# Reading a nanobody interface, swap by swap

Our target is a bacterial AdoMet activation domain-containing protein: MKIIENIPIEIEKEEVLKGLGYYRKKKSVLSPSIDALIEGEMKKAKGLIRGKGIYVILPVESKSKDEIVLKNIFLKGKAIARAMAKATEIALFVDTIGPALEAEVNRLYQKDEYTKATILDTIGSVAADGGAKYLNSLIVGKAKTQSTPRFSPGYGDWDLSIQKKLLEVTRAAKIGVTCNEAFFMIPRKSVSAVIGLY

And here is our starting nanobody: QVQLVESGGGSAQPGGSLRLSCAVSGSSFIILYWGWFRQAPGKQRELVARIIPVLDLINYADSVKGRFTISRDNGWNTVYLQSNSLKPEDSAVYYCNVKARLARRVLADDYWGQGTQVTVSS

The two are predicted to dock like this:
């Protein structure tokens, strides 16, 4: 496995606005006070984000219409099996922005600062997804292969319970990522995924 | 899961009014925005109205501006569409939509109701 100690995560205001539901084609004008809140939470977020990642690349041992077999892990589901059908190797990866941002979101909710909390929560989601995108590009670049789109536990017919095994196989605890009994990742602003390499 | 239940559809005369409601239920989610879409036979689904509370924004389709009003309750769980001065071209299936982030997920997704028929006599 490979550890990325510092993912360079850059948050663009346009991505935050999009994540909040801003519809640019209507050319709606944000109030100065809402605009200032977004800018303030983006500035705060820079001090709260600690991007880390981990990945492993495993050869495909066998395939069927509803399963892909790797060393120590089975990818069960028709959607995941179809998505990975061309793959000769699977990259399994996890990223996180760490616990600090979501702790601040929780503090803001507890103080009834719902607007700030929702903005900061959205920034965290954009950042964690950006970390996963960075890892995806890094893996494909190092492998010098084609790749499938990214696929995550709990999407399609791929059962969320695989989350625990994916975190074990990648050794995600080394970057501070675990999951609870309901298979939610801790920290919550984390992404686990696979891509097929071919 | 996020569940959406629309109500308030039905028949109206031209110039009449209907009030559509959409109740959102489920556990462990944050709603980012609500919308109403509609689809007439043979046409594409189109945005009617959207409310984005965090941004203090409301968007309307040009065809309904001044006639339709989107609103929500303070509990964040119900959205309304007050549809006044109805025209025959407003006849369509109306779909409630929310963009919601589930606690177990990083990204938000769109969720849709089953739709409610609005029919305005010609």
């Amino acid at each position: 496995m490979k550890i990325i100690e510092n993912i360079p995560i850059e948050i663009e205001k346009e991505e935050v606005l999009k994540g909040l539901g801003y519809y640019r084609k209507k050319k709606s004008v944000l109030s100065p006070s809402i605009d200032a809140l977004i800018e303030g939470e983006m500035k705060k977020a820079k001090g709260l984000i600690r991007g880390k990642g981990i990945y492993v690349i495993l050869p495909v041992e066998s395939k069927s219409k509803d399963e892909i077999v790797l060393k120590n892990i089975f990818l069960k589901g028709k959607a995941i099996a179809r998505a990975m059908a061309k793959a000769t190797e699977i990259a399994l990866f996890v990223d996180t922005i760490g616990p600090a941002l979501e702790a601040e979101v929780n503090r803001l909710y507890q103080k009834d600062e719902y607007t700030k909390a929702t903005i900061l929560d959205t920034i965290g989601s954009v950042a964690a997804d950006g970390g996963a995108k960075y890892l995806n590009s890094l893996i494909v670049g190092k492998a010098k292969t084609q790749s499938t789109p990214r696929f995550s536990p709990g999407y399609g017919d791929w059962d969320l319970s695989i989350q625990k095994k994916l975190l074990e196989v990648t050794r995600a605890a080394k970057i501070g990522v675990t999951c609870n009994e309901a298979f939610f990742m801790i920290p919550r602003k984390s992404v686990s995924a696979v891509i097929g390499l071919y | 899961q996020v569940q959406l239940v629309e109500s308030g559809g039905g028949s109206a005369q031209p110039g009449g009014s209907l009030r559509l409601s959409c109740a959102v239920s489920g556990s462990s989610f944050i709603i980012l925005y609500w919308g109403w879409f509609r689809q007439a036979p043979g046409k594409q689904r189109e945005l009617v109205a959207r409310i984005i509370p965090v941004l203090d924004l409301i968007n309307y389709a040009d065809s309904v501006k001044g006639r339709f009003t989107i609103s929500r309750d303070n509990g964040w769980n119900t959205v309304y569409l007050q549809s006044n001065s109805l025209k025959p071209e407003d006849s369509a299936v109306y779909y409630c939509n929310v963009k919601a982030r589930l606690a177990r997920r990083v990204l938000a997704d769109d969720y849709w109701g089953q739709g409610t028929q609005v029919t305005v006599s010609s």

The site is mostly helical, bordered by loops and strands. The nanobody's CDR1 reaches target Tyr109, CDR2 covers the stretch around target Leu20 and Tyr22, and CDR3 lies between the helix bearing target Asp121 and Ser125 and the segment from target Phe184 to Val191.

Numbering runs sequentially along each chain, and residues belong to the nanobody unless I assign them to the target. Every structure here, and every verdict on binding, is computed rather than measured. Each mutant is made from, and compared with, the best sequence so far, which I call the working design.

## CDR3 and the central helix

We begin with Leu57Gln + Arg101Gln, which is predicted to diminish binding. In CDR2, Leu57 rests against target Tyr22, Ser28 and Leu30, whereas glutamine keeps only the tyrosine. In CDR3, Arg101 forms a salt bridge to target Asp121 and hydrogen bonds to target Thr122 and Ser125, all lost with the shorter, neutral glutamine. Either loss could matter, and we keep the starting sequence.

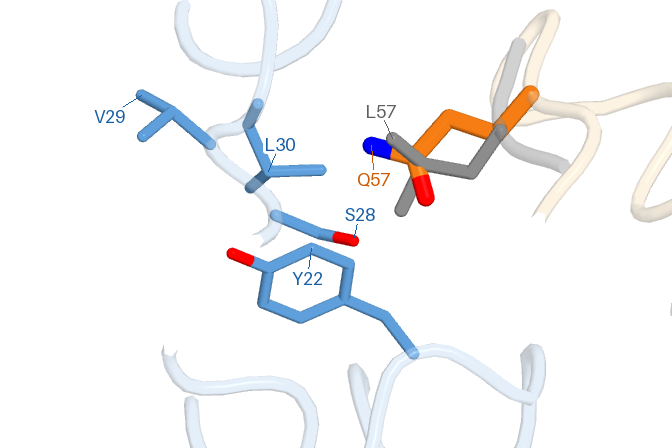
Leu57Gln, with the old side chain gray, the new one orange, and target Tyr22, Ser28, Val29 and Leu30 blue. Each close-up shows one of several predicted models, with close polar atoms joined by dashes; the text follows the consensus of the predictions, so the two can differ.

With Leu32Ile + Leu107Phe, the modelled interface improves. Leu32 in CDR1 only grazes the surface, while isoleucine settles against target Leu20. In CDR3, Leu107 meets target Asp129, and the broader phenylalanine adds target Ser125 and Val191. Closer hydrophobic packing is a plausible reason, though we cannot divide the credit. This becomes the working design.

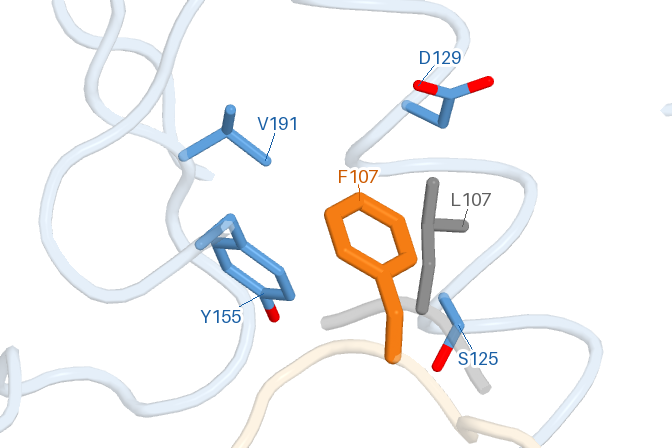
Leu107Phe beside target Ser125, Asp129, Tyr155 and Val191.

## The CDR2 tip and the polar side of CDR3

Next comes Leu55Phe + Asp109Gly, a far poorer predicted binder. Leu55 in CDR2 nestles against target Leu20, Tyr22 and Leu30, while Asp109 in CDR3 hardly reaches target Tyr155. The mutant cannot be placed reliably, so we have no new contacts to read. The ring may be awkward, or glycine may loosen CDR3.

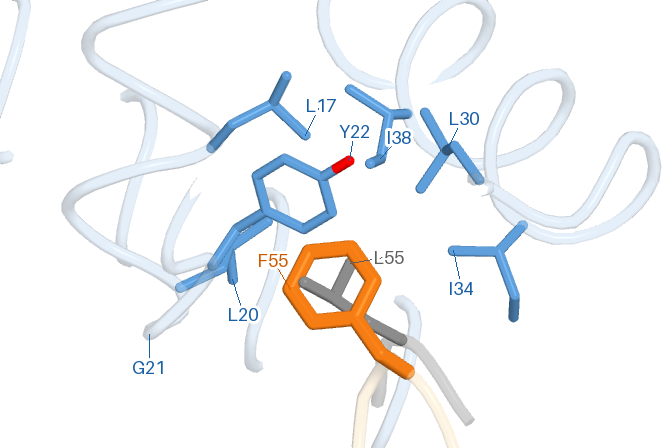
Leu55Phe near target Leu20, Tyr22 and Leu30.

Arg101Ser alone leaves predicted affinity about level. The salt bridge to target Asp121 goes, but serine hydrogen-bonds to that aspartate and to target Arg188. It also removes a positive charge from beside target Lys189, so gains and losses may cancel. The working design keeps arginine.

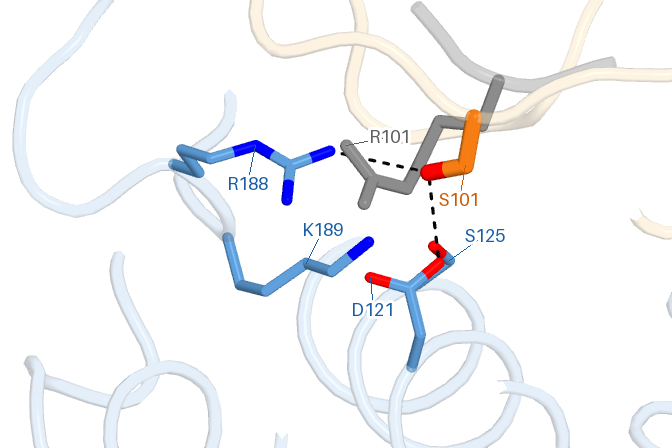
Arg101Ser among target Asp121, Ser125, Arg188 and Lys189.

For Leu55Phe + Asn59Tyr + Arg101His, predicted affinity falls. Phe55 keeps leucine's partners and adds target Leu17, Ile34 and Ile38. However, Tyr59 in CDR2 gives up asparagine's hydrogen bond to target Ser28 and finds no steady partner, and His101 holds target Asp121 by a hydrogen bond in place of the salt bridge. The polar losses may outweigh the added packing, and we keep none of these swaps.

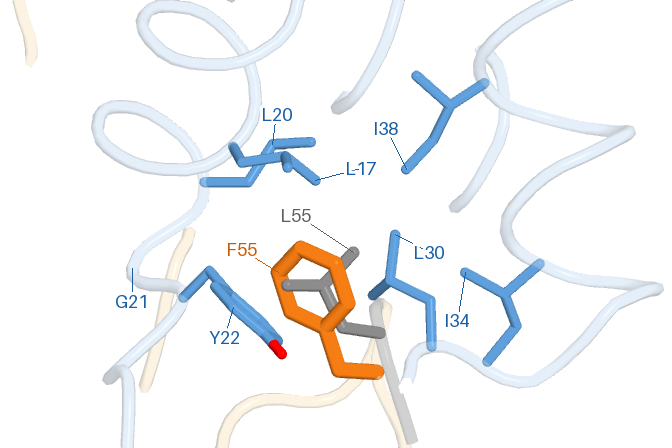
Leu55Phe with target Leu17, Leu20, Tyr22, Leu30, Ile34 and Ile38.

Arg101Pro + Phe107Leu is predicted to diminish binding sharply. Proline forfeits the salt bridge and scarcely meets target Asp121, while the return to leucine loses target Val191. The whole nanobody shifts, shedding CDR1 and CDR2 contacts too. Proline's constrained backbone may reshape CDR3, but its effect is not isolated.

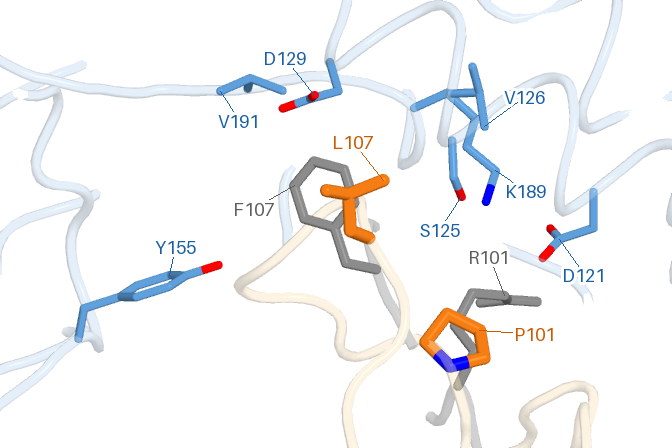
Arg101Pro and Phe107Leu near target Asp121, Ser125, Asp129 and Val191.

## Across the three loops

Now take Ile31Val + Arg104Pro + Phe107Pro: the modelled interface deteriorates severely. In the working design, the backbone of CDR1's Ile31 hydrogen-bonds to target Tyr114, CDR3's Arg104 leans on target Phe184, and Phe107 covers target Ser125, Asp129 and Val191. The mutant has no dependable binding position. I would suspect the prolines, which remove large side chains and restrict the loop's shape.

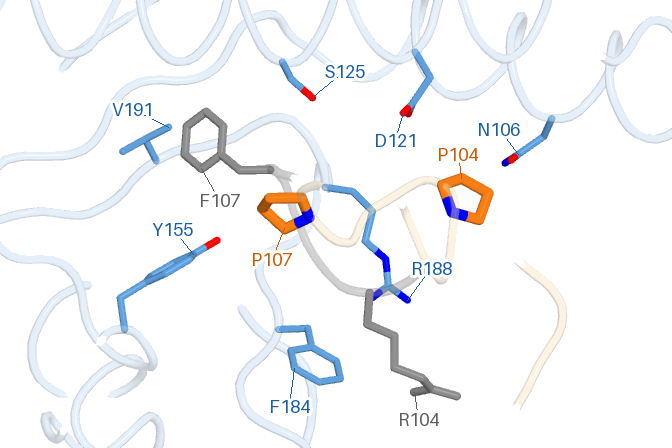
Arg104Pro and Phe107Pro, laid onto the earlier design's pose, near target Ser125, Phe184 and Val191.

Tyr33Asn + Val54Gln + Arg105Ile gives a much poorer predicted binder, again with uncertain placement. Beforehand, Tyr33 in CDR1 lies on target Gly21, Val54 in CDR2 sits against target Tyr114, Thr115 and Thr118, and Arg105 in CDR3 hydrogen-bonds to the backbone of target Gly154. Glutamine may be too long and polar for valine's spot, and isoleucine's side chain cannot make arginine's bond. The working design stands.

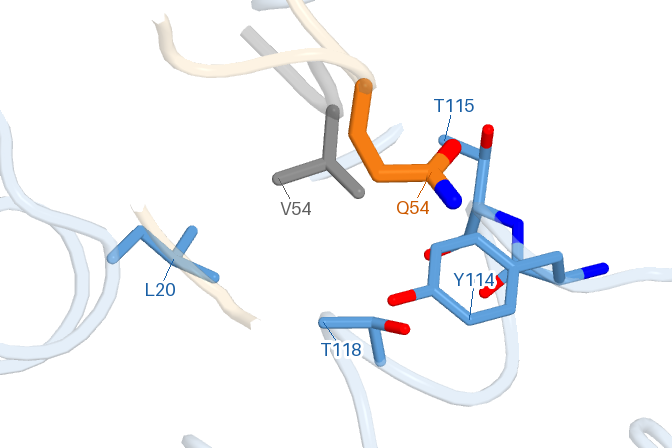
Val54Gln, laid onto the earlier design's pose, with target Leu20, Tyr114, Thr115 and Thr118.

## The CDR1 and CDR2 surface

With Ile30Leu in CDR1, predicted affinity falls. Isoleucine touches target Tyr109 and Tyr114; leucine keeps the first but trades the second for target Asp121. Ile31 and Val54 also lose target Tyr114, although Val54 gains target Leu20 and Ile119. These side chains are isomers, so the branch point seems to matter to how the loop sits. Isoleucine stays.

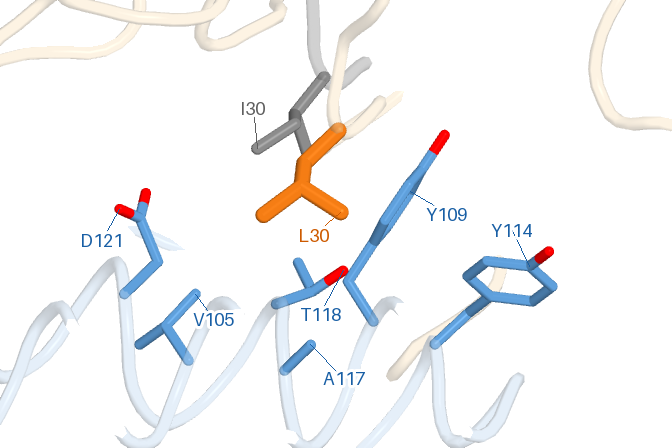
Ile30Leu beside target Tyr109, Tyr114, Thr118 and Asp121.

Leu55Trp is predicted to diminish binding greatly. Leucine fits against target Leu20, Tyr22 and Leu30, but with tryptophan no trustworthy complex emerges. As the only swap, it suggests that this hydrophobic patch cannot accommodate so large a ring on this loop.

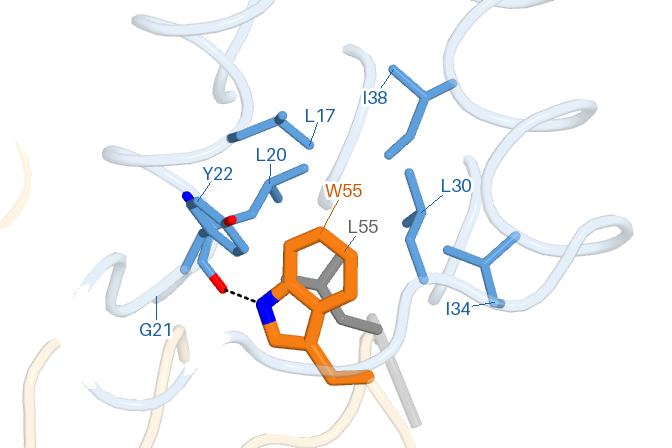
Leu55Trp with target Leu20, Tyr22, Leu30 and Ile34.

Tyr33Ser + Leu55Gly + Leu57Val is predicted to boost binding. Notice that every side chain shrinks. Ser33 lets go of target Gly21, Gly55 gives up leucine's packing and just skims target Tyr22 and Ile34, and Val57 keeps target Tyr22 but loses target Leu30.

The nanobody repositions, however. Val54 gains target Leu20 and a backbone hydrogen bond to target Tyr22, and Ile30 gains target Thr118, while both release target Tyr114. Less bulk may let the loops seat better. All three swaps enter the working design, with the credit shared.

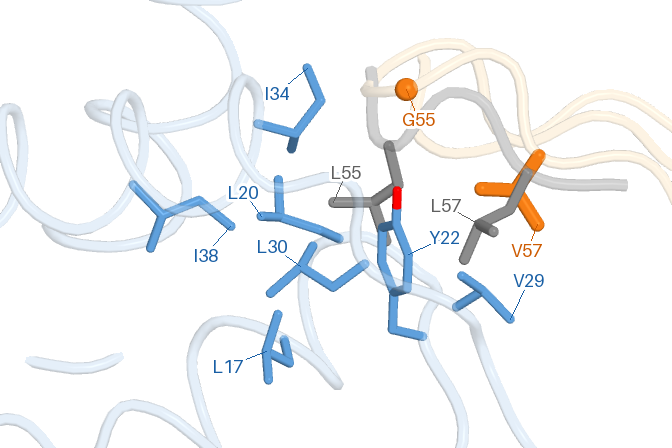
Leu55Gly and Leu57Val near target Leu20, Tyr22, Leu30 and Ile34.

From there, Gly55Asn + Arg101Lys makes predicted affinity fall steeply, leaving the bound arrangement unresolved. Arg101 by now hydrogen-bonds to target Thr122, Ser125 and the backbone of target Gly19, besides pairing with target Asp121. Lysine keeps the charge but lacks arginine's fan of hydrogen-bond donors. Equally, asparagine may intrude where glycine leaves room. We retain neither.

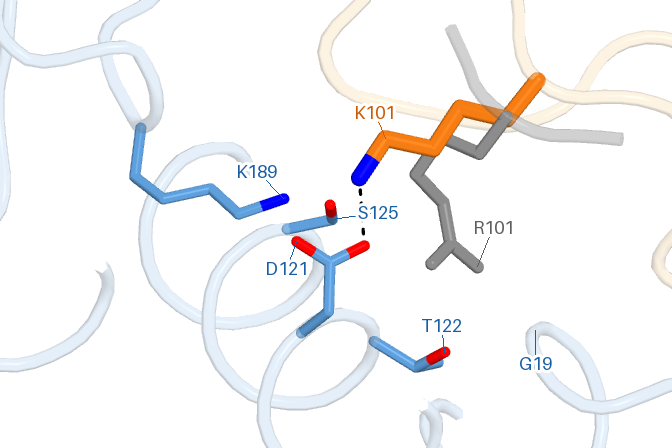
Arg101Lys among target Gly19, Asp121, Thr122, Ser125 and Lys189.

The Ile32Phe mutant is a far poorer predicted binder. Isoleucine rests on target Leu20, and the phenylalanine version finds no convincing placement. Since leucine and isoleucine are both accommodated here, the rigid ring is probably too bulky.

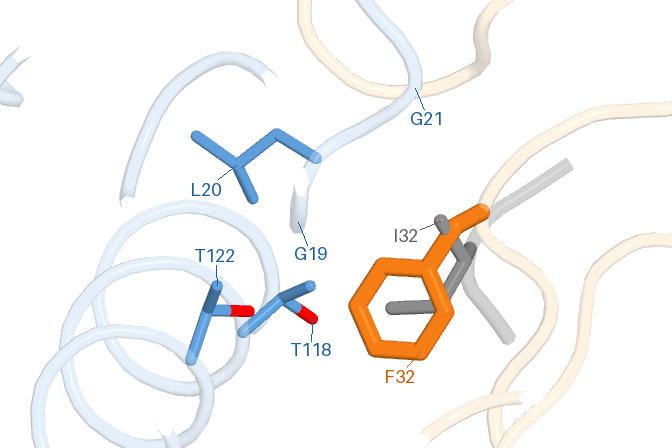
Ile32Phe near target Gly19, Leu20, Gly21, Thr118 and Thr122.

With Phe29Ile, also in CDR1, predicted affinity rises. Both side chains merely brush target Tyr109, so local contacts do not explain it. The gains appear in CDR3, where Ala103 meets target Phe184, and Arg104 lies against target Val105 and hydrogen-bonds to target Asn106; meanwhile Val54 loses target Thr115. The effect may be indirect, through loop positioning. We carry Ile29 forward.

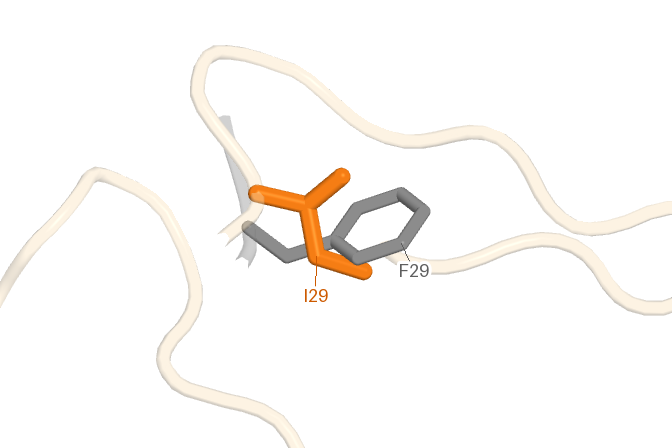
Phe29Ile, with no target residue close enough to be drawn.

## CDR3 and the target's strands

Under Gly55Asp + Phe107Met, the modelled interface deteriorates drastically, and no reliable geometry remains. Gly55 sits at the fringe of target Tyr22 and Ile34, where a carboxylate would face largely nonpolar neighbours. Phe107 presses on target Val191, and flexible methionine may replace its flat ring poorly. Either swap could be responsible, and both are dropped.

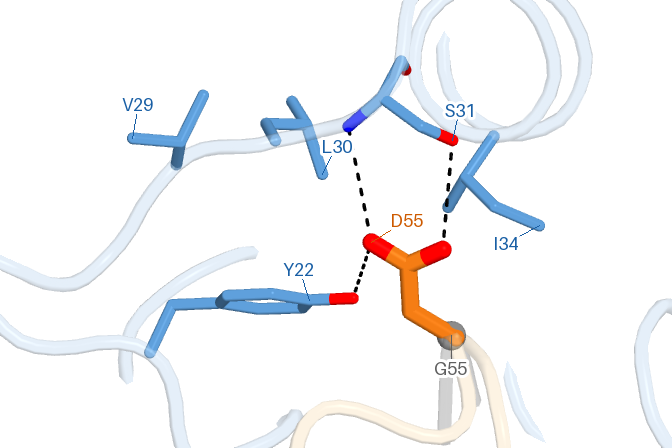
Gly55Asp near target Tyr22, Val29, Leu30, Ser31 and Ile34.

Val106Phe, in CDR3, is predicted to diminish binding markedly. Valine tucks among target Ser125, Ala128, Lys189 and Val191, with a backbone hydrogen bond to the serine. Phenylalanine reaches target Asp129 and Ser190 but loses target Ser125 and Lys189, and Arg101 loses its own bond to that serine. The ring probably levers the loop out of position, so valine stays.

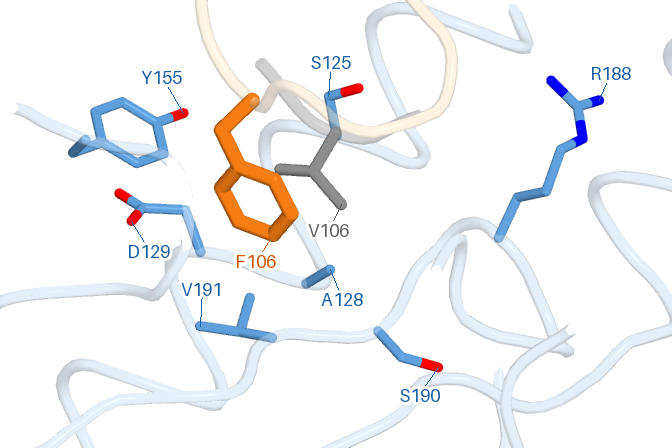
Val106Phe among target Ser125, Ala128, Asp129, Ser190 and Val191.

For Ile31Val + Val57Ile + Arg104Lys, predicted affinity falls a long way. Position 31 still grazes target Thr118, and position 57 still meets target Tyr22. Arg104, though, lies along target Val105 and Tyr109, hydrogen-bonds to target Asn106 and bonds through its backbone to target Lys189; lysine exchanges all that for target Phe184. Arg105 also loses its backbone bond to target Lys189. That points toward position 104 without proving it, and the working design is unchanged.

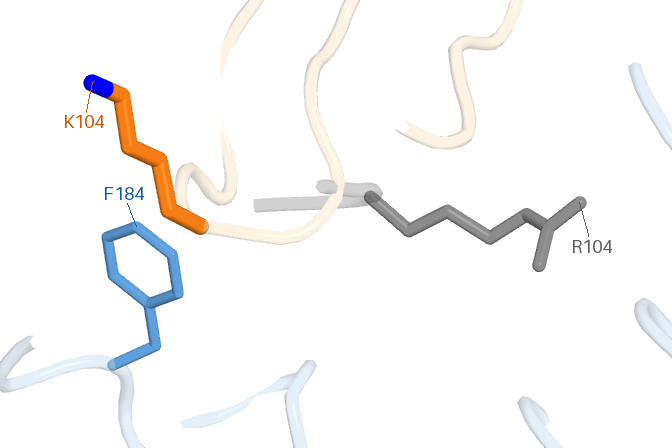
Arg104Lys beside target Phe184, with the old binder laid onto the new pose.

## The whole interface

The best design overall carries Phe29Ile + Leu32Ile + Tyr33Ser + Leu55Gly + Leu57Val + Leu107Phe. It is a far better predicted binder than the start, with a confidently modelled interface.

Here is its sequence: QVQLVESGGGSAQPGGSLRLSCAVSGSSIIIISWGWFRQAPGKQRELVARIIPVGDVINYADSVKGRFTISRDNGWNTVYLQSNSLKPEDSAVYYCNVKARLARRVFADDYWGQGTQVTVSS

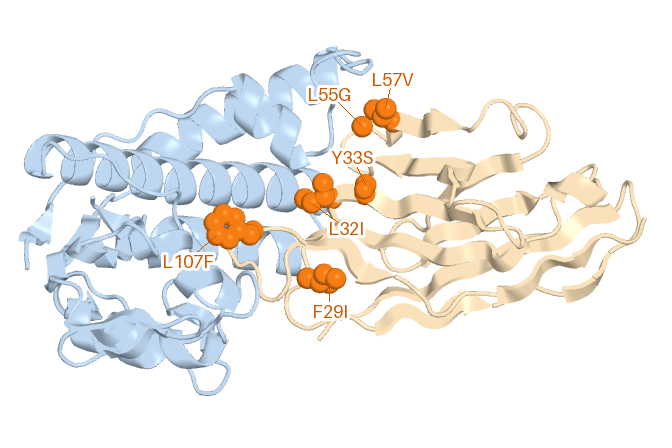
The final complex, with the target pale blue, the nanobody pale orange, and side chains that differ from the start as orange spheres.

So what does this target want? In CDR1 and CDR2, the predictions favor branched aliphatic side chains: Ile30 against target Tyr109, Ile32 and Val54 against target Leu20, and Val57 against target Tyr22, with Ile29 apparently helping indirectly. Small residues at 33, 55 and 57 are favored as a set. Framework Trp76 adds an aromatic surface against target Tyr114, Thr115 and Thr118.

In CDR3, the predictions favor compact Val106 and aromatic Phe107 at target Val191, with the loop's backbone hydrogen-bonded to target Ser125, Arg188 and Lys189. Arginine at 104 reaches target Asn106, and position 101 suits a polar partner for target Asp121: arginine here, though serine does about as well in an earlier background.

They argue against leucine at 30, phenylalanine at 32 or 106, and tryptophan at 55. Less certainly, because the swaps come in combinations, they disfavor prolines in CDR3, lysine in place of Arg101 or Arg104, and polar side chains at 55. Above all, they favor side chains that let the loops seat together, even at the cost of local contacts.